# Reshaping a nanobody's interface with RsfS

The nanobody covered a mixed surface on the bacterial ribosomal silencing factor RsfS: strands bearing aromatic, aliphatic and acidic side chains, a neighbouring helical stretch rich in tyrosine and leucine, and polar loops around the rim.

Target sequence: MAVTPFELARIAAVAADDKKAKDILVLDLSDQTDVCDYFVICTGDNARMADSIVDEIREKIRKNTGLSPLSTEGREGLKWILVDYGSVVVHVFQPEVRDYYRLERLWEDAPRVDVGLEA

Starting nanobody: EVQLVESGGGLVQAGGSLRLSCAASGFTGIIRVTDWYRQAPGKQRVVVASIFSSGIIIYSNSVKGRFTISRDNAKNTVYLQMNSLKPEDTAVYYCAAPYEDYDYDIYEYWGQGTQVTVSS

In silico complex, binder last:
């Protein structure tokens, strides 16, 4: 089944939410970059939670789309994990690094995207 | 010792071009992202472009279409090609990169800055 970049970002965000990730944001970067459309940014409270969030995201994307990451960075430290799917890049932070390297503040003017997470 | 060094700044007339370099040394792992910031006189430091190790590139709206960020992995250097320069581009330009040390702590490192002055 073909998937759009938006649907891919939504699958990632929903998977993160299912694992109780905090501060889930989807940034539309299509006007700021030539190579990807969305960042999906979230927080796992500790290394185990961050790792579990990444695993769920990868499993849900593989199950629903058949896609595997083009690359993954930060798996050794689990403080900032970057999972690159091309059109969508997922960032999972622990809180200290989220506060220190404020990726969403760097690109604060990028539109936030509502992907339909339930309250 | 982790170090970032900017070069290539200078004085140029409006409409001109400059190429900035950010040479990295002492990084033992992958630099996940390198950012270019600028700080105009009396203003806050703001990001203008980022390049990720994966090749993802992001521009601020104020420079997109005029500036190009690139990387030479053989030289461990990131470039900012600045075309169609405007007086509003006058600033000190800094490169910065987060670095994950051997204890997996992440710190952001900054160069000392290079001055770009665009005269009308």
């Amino acid at each position: 089944m073909a998937v759009t970049p938006f649907e891919l970002a939504r699958i990632a965000a929903v998977a993160a939410d299912d694992k109780k990730a905090k501060d889930i944001l989807v940034l539309d970067l299509s006007d700021q970059t030539d190579v990807c459309d969305y960042f999906v940014i979230c927080t796992g409270d500790n290394a185990r939670m961050a790792d579990s969030i990444v695993d769920e995201i990868r499993e849900k994307i593989r199950k629903n789309t058949g896609l595997s990451p083009l690359s993954t960075e930060g798996r050794e430290g689990l403080k900032w994990i970057l999972v690159d799917y091309g059109s969508v890049v997922v960032h999972v932070f622990q809180p200290e690094v989220r506060d220190y390297y404020r990726l969403e503040r760097l690109w604060e003017d990028a539109p936030r995207v509502d992907v339909g997470l339930e309250a | 010792e982790v170090q970032l060094v900017e070069s290539g700044g200078g004085l140029v007339q409006a409409g001109g071009s400059l190429r900035l370099s950010c040479a990295a040394s002492g990084f033992t792992g992958i630099i996940r992202v390198t950012d270019w910031y600028r700080q105009a006189p009396g203003k806050q430091r703001v990001v203008v472009a980022s390049i990720f190790s994966s090749g993802i590139i992001i521009y601020s709206n104020s420079v997109k279409g005029r500036f190009t960020i690139s990387r030479d992995n053989a030289k461990n250097t990131v470039y900012l090609q600045m075309n169609s320069l405007k007086p509003e581009d006058t600033a000190v330009y800094y490169c910065a990169a987060p670095y994950e040390d051997y204890d997996y702590d992440i710190y952001e490192y900054w160069g000392q800055g290079t001055q770009v002055t665009v005269s009308s």

All structures and binding changes here were computed, and none was measured. Numbering runs sequentially along each chain, without an antibody scheme. In the text, RsfS residues are marked "target" and all others belong to the nanobody. Each round was built on and compared with the baseline, the best design up to that point.

## The acidic patch and the helical stretch

Round 1 made the replacements S53R+Y107G. S53 in CDR2 had hydrogen-bonded to target E73, while Y107 in CDR3 had only grazed target Y100. Predicted affinity increased, and both were kept. R53 made little contact with target E73 in this model, but the G107 backbone hydrogen-bonded to target Y100. Removing the ring may have let the main chain approach, though neither replacement was tested alone.

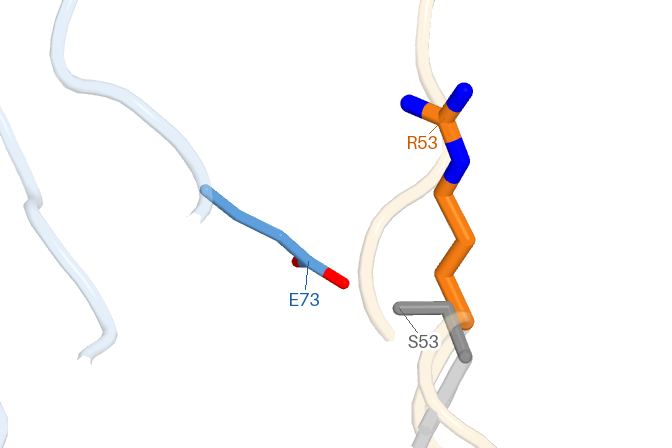
S53R beside target E73, with the old side chain gray, the new one orange and the target blue. Throughout, dashed lines are the polar contacts of just the one model drawn; the text follows the consensus of the predictions, so the two can differ.

Round 2 tried D35T+S50M. D35 in CDR1 had rested against target Y101 and hydrogen-bonded to it, and S50 had brushed target W107. The result was a large predicted loss. T35 made no stable contact, and although M50 reached target L103 and L106, nearby V33, Y37 and V47 lost packing. New CDR3 contacts apparently could not make up for the missing bond or for crowding by methionine.

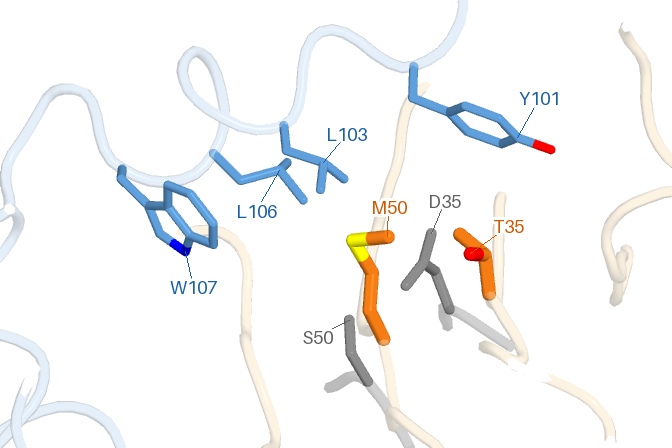
D35T+S50M among target Y101, L103, L106 and W107.

Round 3 introduced S54N+E108I. S54 had sat loosely near target S71, E73 and D84, and E108 had lain against target Y100. Computed binding went up, making this the baseline. N54 hydrogen-bonded to target D84, and I108 covered target Y100 and Y101. A longer polar side chain plausibly suited the acid and a hydrophobic one the rings; either could explain the gain.

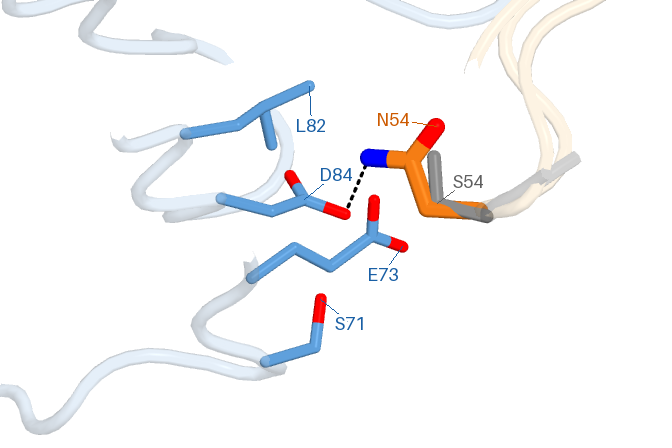
S54N near target S71, E73, L82 and D84.

## CDR2 across the strands and rim

Round 4 combined D35N+F52M+Y102F. D35 had bonded to target Y101, F52 had nestled among target F39, W80 and L82, and Y102 had no lasting partner. The modelled interface deteriorated sharply. N35 touched target L106 instead of forming the bond, M52 met only target F39 and H91, and F102 stayed free. Both substitutes for D35 had thus lost its hydrogen bond, although here the missing aromatic ring at 52 may also have mattered.

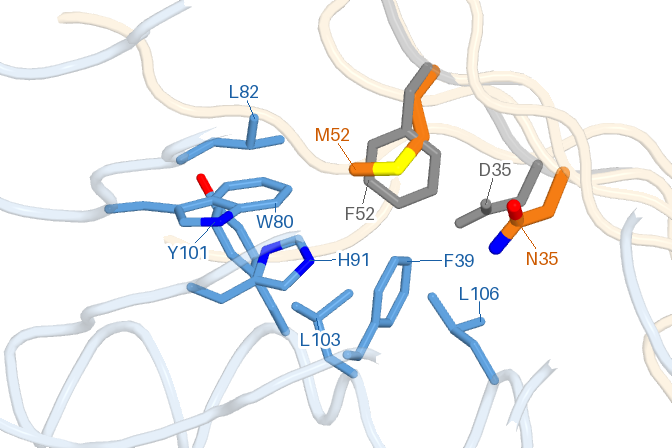
D35N+F52M with target residues including F39, W80, H91, Y101 and L106.

Round 5 tested S50D, at a serine that lay against target W107. Predicted affinity decreased steeply, and the nanobody could not be placed reliably. Burying a charge beside a hydrophobic patch was the likely cost.

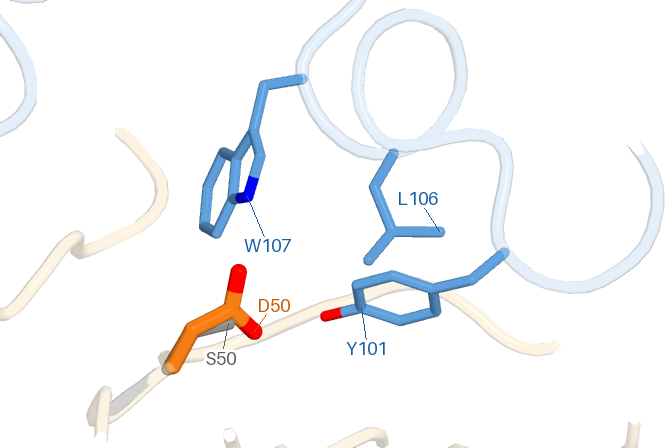
S50D laid onto the earlier pose, near target Y101, L106 and W107.

Round 6 made F52Q+G55V+I57F. F52 had contacted target F39, W80 and L82, G55 had skimmed target V35, and the I57 backbone had bonded to target T33. This was a far poorer predicted binder, with no dependable binding arrangement. A polar amide in place of the ring was a plausible cause, but the added bulk at 55 and 57 could not be excluded.

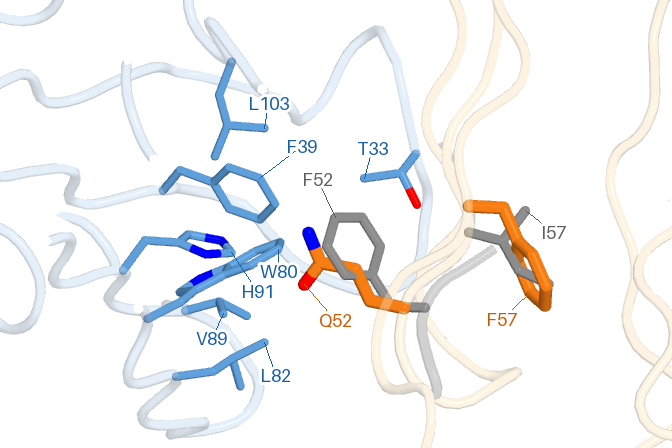
F52Q+I57F with target residues including T33, F39, W80 and L82.

Round 7 paired R53K+Y59L. In this baseline, R53 formed a salt bridge with target E73, and Y59 shared a backbone-to-backbone hydrogen bond with target Q32. Computed binding went down. L59 preserved that bond, but K53 hardly reached the acid, and framework K64 lost its packing with target Q32 and its salt bridge to target D34. Weaker charge pairing may have been responsible.

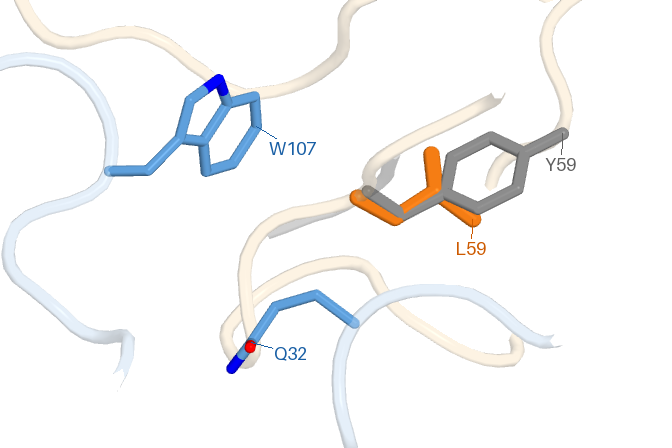
Y59L beside target Q32 and W107.

## Around the target's tryptophans

Round 8 tried P98A, where the CDR3 proline had pressed against target W80 and Y101. It brought a predicted gain and was carried forward. A98 scarcely met either ring, but I106 regained contact with target W80, and the N54 backbone bonded to target E73. A smaller, less constrained residue probably let the surrounding loops settle.

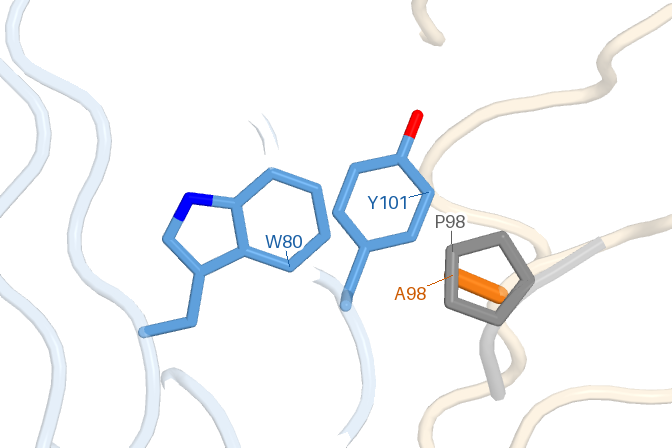
P98A next to target W80 and Y101.

Round 9 made V33I+A98P. V33 had leaned on target W80 and Y101, which A98 touched lightly. Predicted affinity decreased greatly. I33 and P98 each contacted both rings, yet F52 and I106 lost target W80, and N54 lost its bond to target E73. Restoring proline presumably undid the previous gain, and isoleucine may have added crowding.

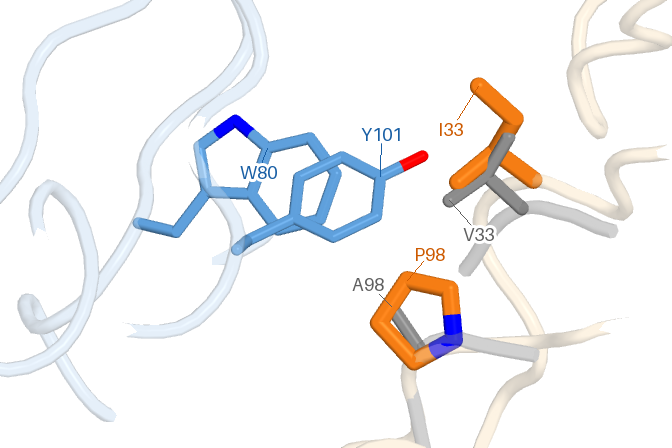
V33I+A98P beside target W80 and Y101.

Round 10 tested I58Y, at a side chain lodged among target Q32, F39 and W107. A large predicted loss followed, and no trustworthy complex emerged. The space probably fitted a branched aliphatic group but not a long phenolic ring.

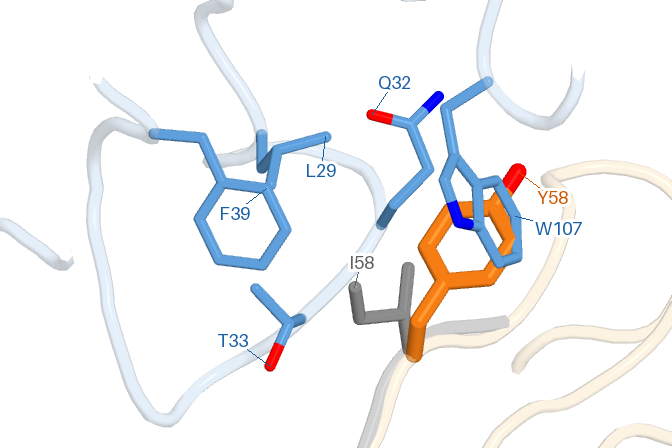
I58Y laid onto the earlier pose, among target L29, Q32, T33, F39 and W107.

Round 11 introduced R32L in CDR1. R32 had lain against target E73 and W80, forming a salt bridge with the first and a hydrogen bond to the backbone of the second. The modelled interface deteriorated. L32 retained only the packing with target W80, and the N54 and I106 contacts gained in round 8 disappeared. Arginine's charged tip seemed to supply what hydrocarbon alone could not.

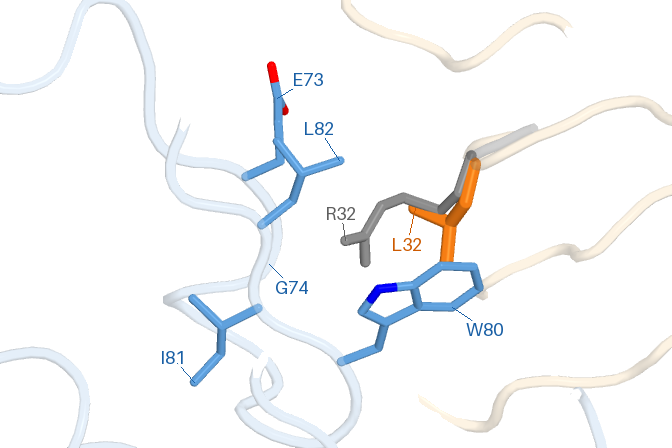
R32L near target E73, G74, W80, I81 and L82.

## The rim loop and the strand face

Round 12 tried Y59A, at the residue whose main chain paired with that of target Q32. Computed binding was essentially unchanged, and the baseline kept tyrosine. A59 made the same bond, suggesting that the ring contributed little.

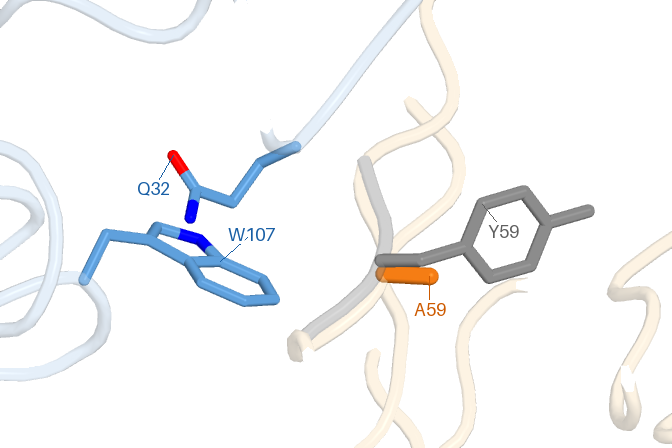
Y59A beside target Q32 and W107.

Round 13 combined R32S+N54L+I106L. R32 had engaged target E73 and W80, N54 had bonded to target E73 and D84, and I106 had rested on target W80 and V97. Predicted affinity decreased sharply, leaving the pose uncertain. Stripping two polar side chains from the acidic patch was a likely cause, though the effect of L106 could not be separated.

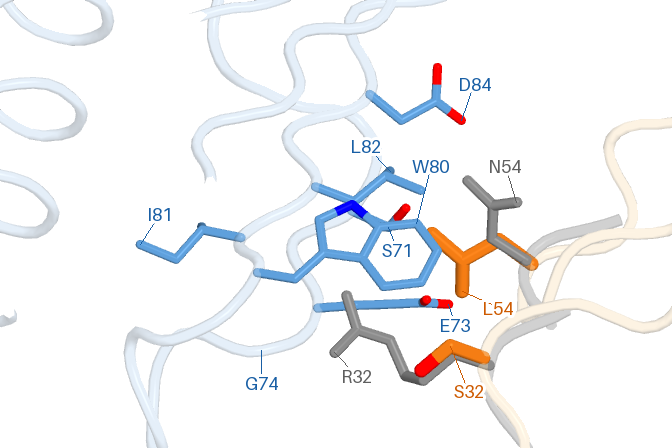
R32S+N54L laid onto the earlier pose, with target residues including E73, W80 and D84.

Round 14 made R53H+I57T+Y102E. R53 by now merely lay against target E73, I57 bonded through its backbone to target T33, and Y102 had no stable contact. The modelled interface improved, and all three joined the baseline. H53 both touched and hydrogen-bonded to target E73, T57 kept the backbone bond, and E102 remained free. Elsewhere, F52 reached target H91 and the I106 backbone bonded to target Y100. Histidine may have fitted the acid better, but its share was not isolated.

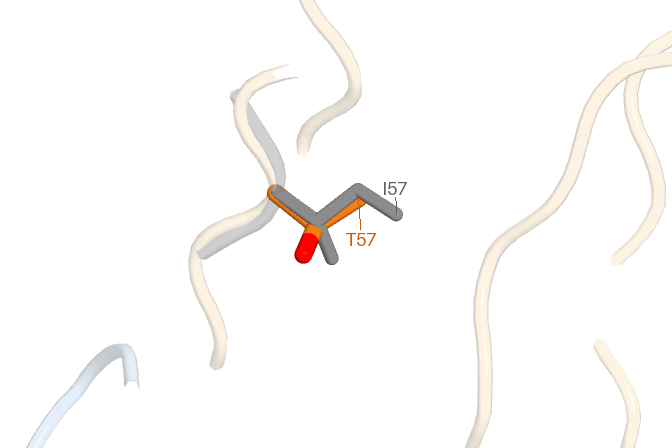
I57T, with no target residue close enough to be drawn.

Round 15 paired I58H+I106Y. I58 had sat among target Q32, F39 and W107, while I106 had contacted target W80 and V97 and bonded to target Y100. Computed binding went far down, and the model found no reliable placement. As in round 10, a more polar ring may have been a poor fit for an isoleucine site.

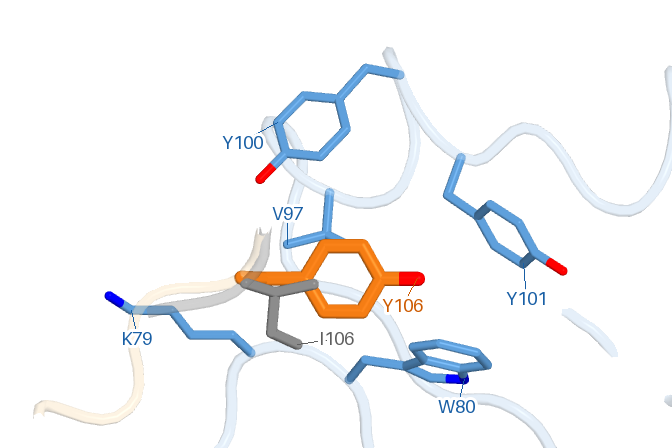
I106Y laid onto the earlier pose, near target K79, W80, V97, Y100 and Y101.

Round 16 tested I56L, where isoleucine had touched target V35 and V89. Predicted affinity held about level, so I56 stayed. Leucine kept target V35 and traded target V89 for target F39, apparently an even exchange of hydrophobic contacts.

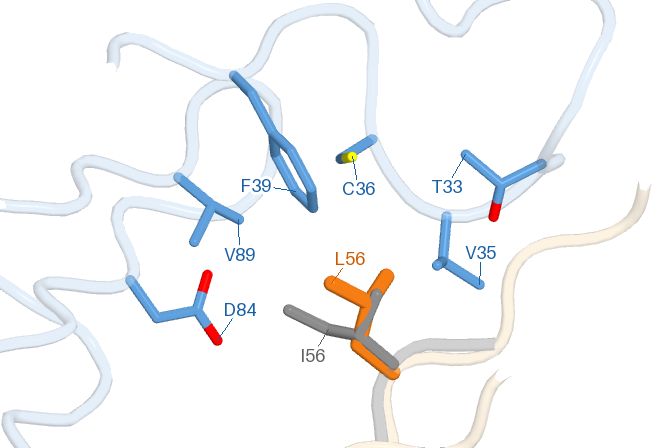
I56L with target residues including V35, F39 and V89.

## CDR1 and CDR3 against the aromatic cluster

Round 17 introduced G107W, at a glycine in marginal contact with target Y100. There was no clear predicted gain or loss, and glycine remained. The new tryptophan also only skimmed that residue, while the backbone bond to it passed from I106 to I108. This position seemed to tolerate bulk without profiting from it.

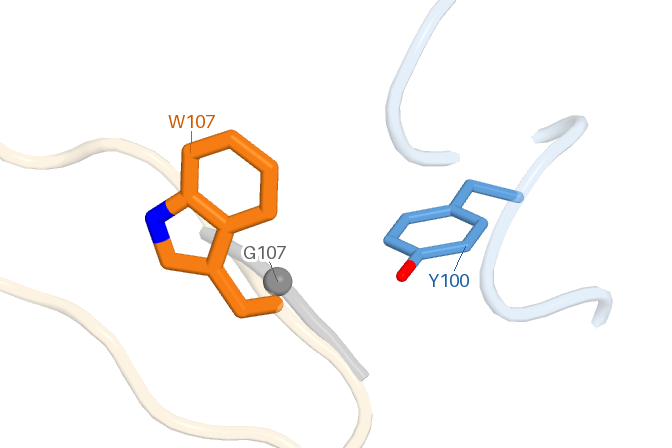
G107W beside target Y100.

Round 18 made R32Q+I108G. R32 had held target E73 and W80, and I108 had covered target Y100 and Y101. The variant was a much poorer predicted binder. The glutamine still touched target W80 but lacked arginine's polar bonds, and G108 offered only a backbone bond to target Y100. Lost charge pairing and lost packing probably both contributed.

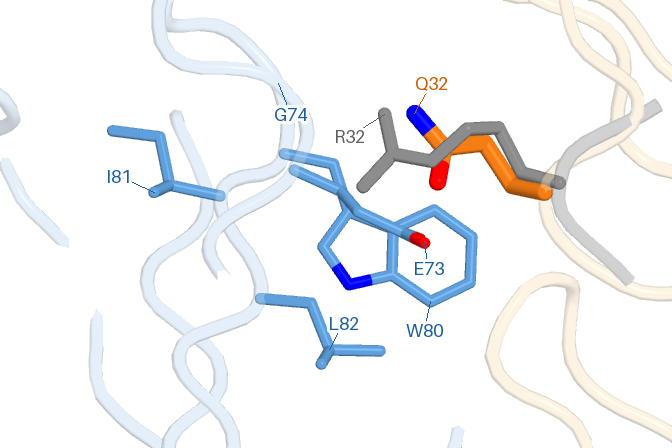
R32Q near target E73, G74, W80, I81 and L82.

Round 19 tried V33Y+Y59G. V33 had rested on target W80 and Y101, and Y59 had paired with the backbone of target Q32. The predicted loss was large. Y33 additionally reached target L106 and G59 kept the backbone bond, but hydrogen bonds from D35 to target Y101 and from N61 to target Q32 vanished. Tyrosine may have crowded D35, and glycine may have loosened its own segment.

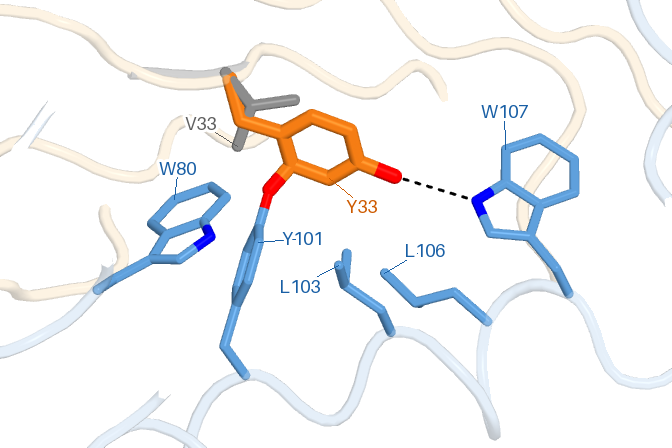
V33Y among target W80, Y101, L103, L106 and W107.

## The whole interface

The best design was the round 14 baseline, a far better predicted binder than the start, with a confidently modelled interface. It carried S53H+S54N+I57T+P98A+Y102E+Y107G+E108I.

Final nanobody: EVQLVESGGGLVQAGGSLRLSCAASGFTGIIRVTDWYRQAPGKQRVVVASIFHNGITIYSNSVKGRFTISRDNAKNTVYLQMNSLKPEDTAVYYCAAAYEDEDYDIGIYWGQGTQVTVSS

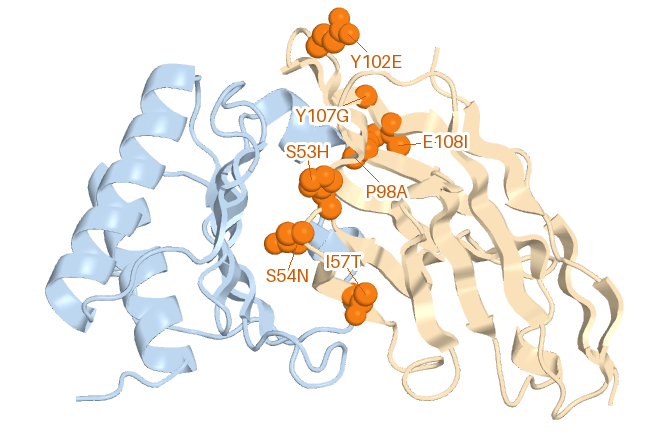
The final complex, with the target pale blue, the nanobody pale orange and side chains that differ from the start as orange spheres.

The predictions favored a closely fitted hydrophobic centre: an aromatic F52 over target F39, W80, L82 and H91, an aliphatic I58 by target F39 and W107, and compact V33 and A98 beside target W80 and Y101. I106 and I108 extended that cover along the helical stretch, and framework Y37 and V47 met target L106.

Around this centre they favored specific polar partners: a positive R32 and a hydrogen-bonding H53 for target E73, N54 for target D84, and D35 for target Y101. Several of these preferences rested on combined replacements. Positions 57 and 59 bonded through the backbone, and alanine at 59, leucine at 56 and tryptophan at 107 were tolerated.

The predictions argued against charge or bulk at 50, polar rings at 58, larger residues at 33, proline at 98, and giving up R32, D35 or F52. Extra contact at one position tended not to pay when its neighbours lost theirs.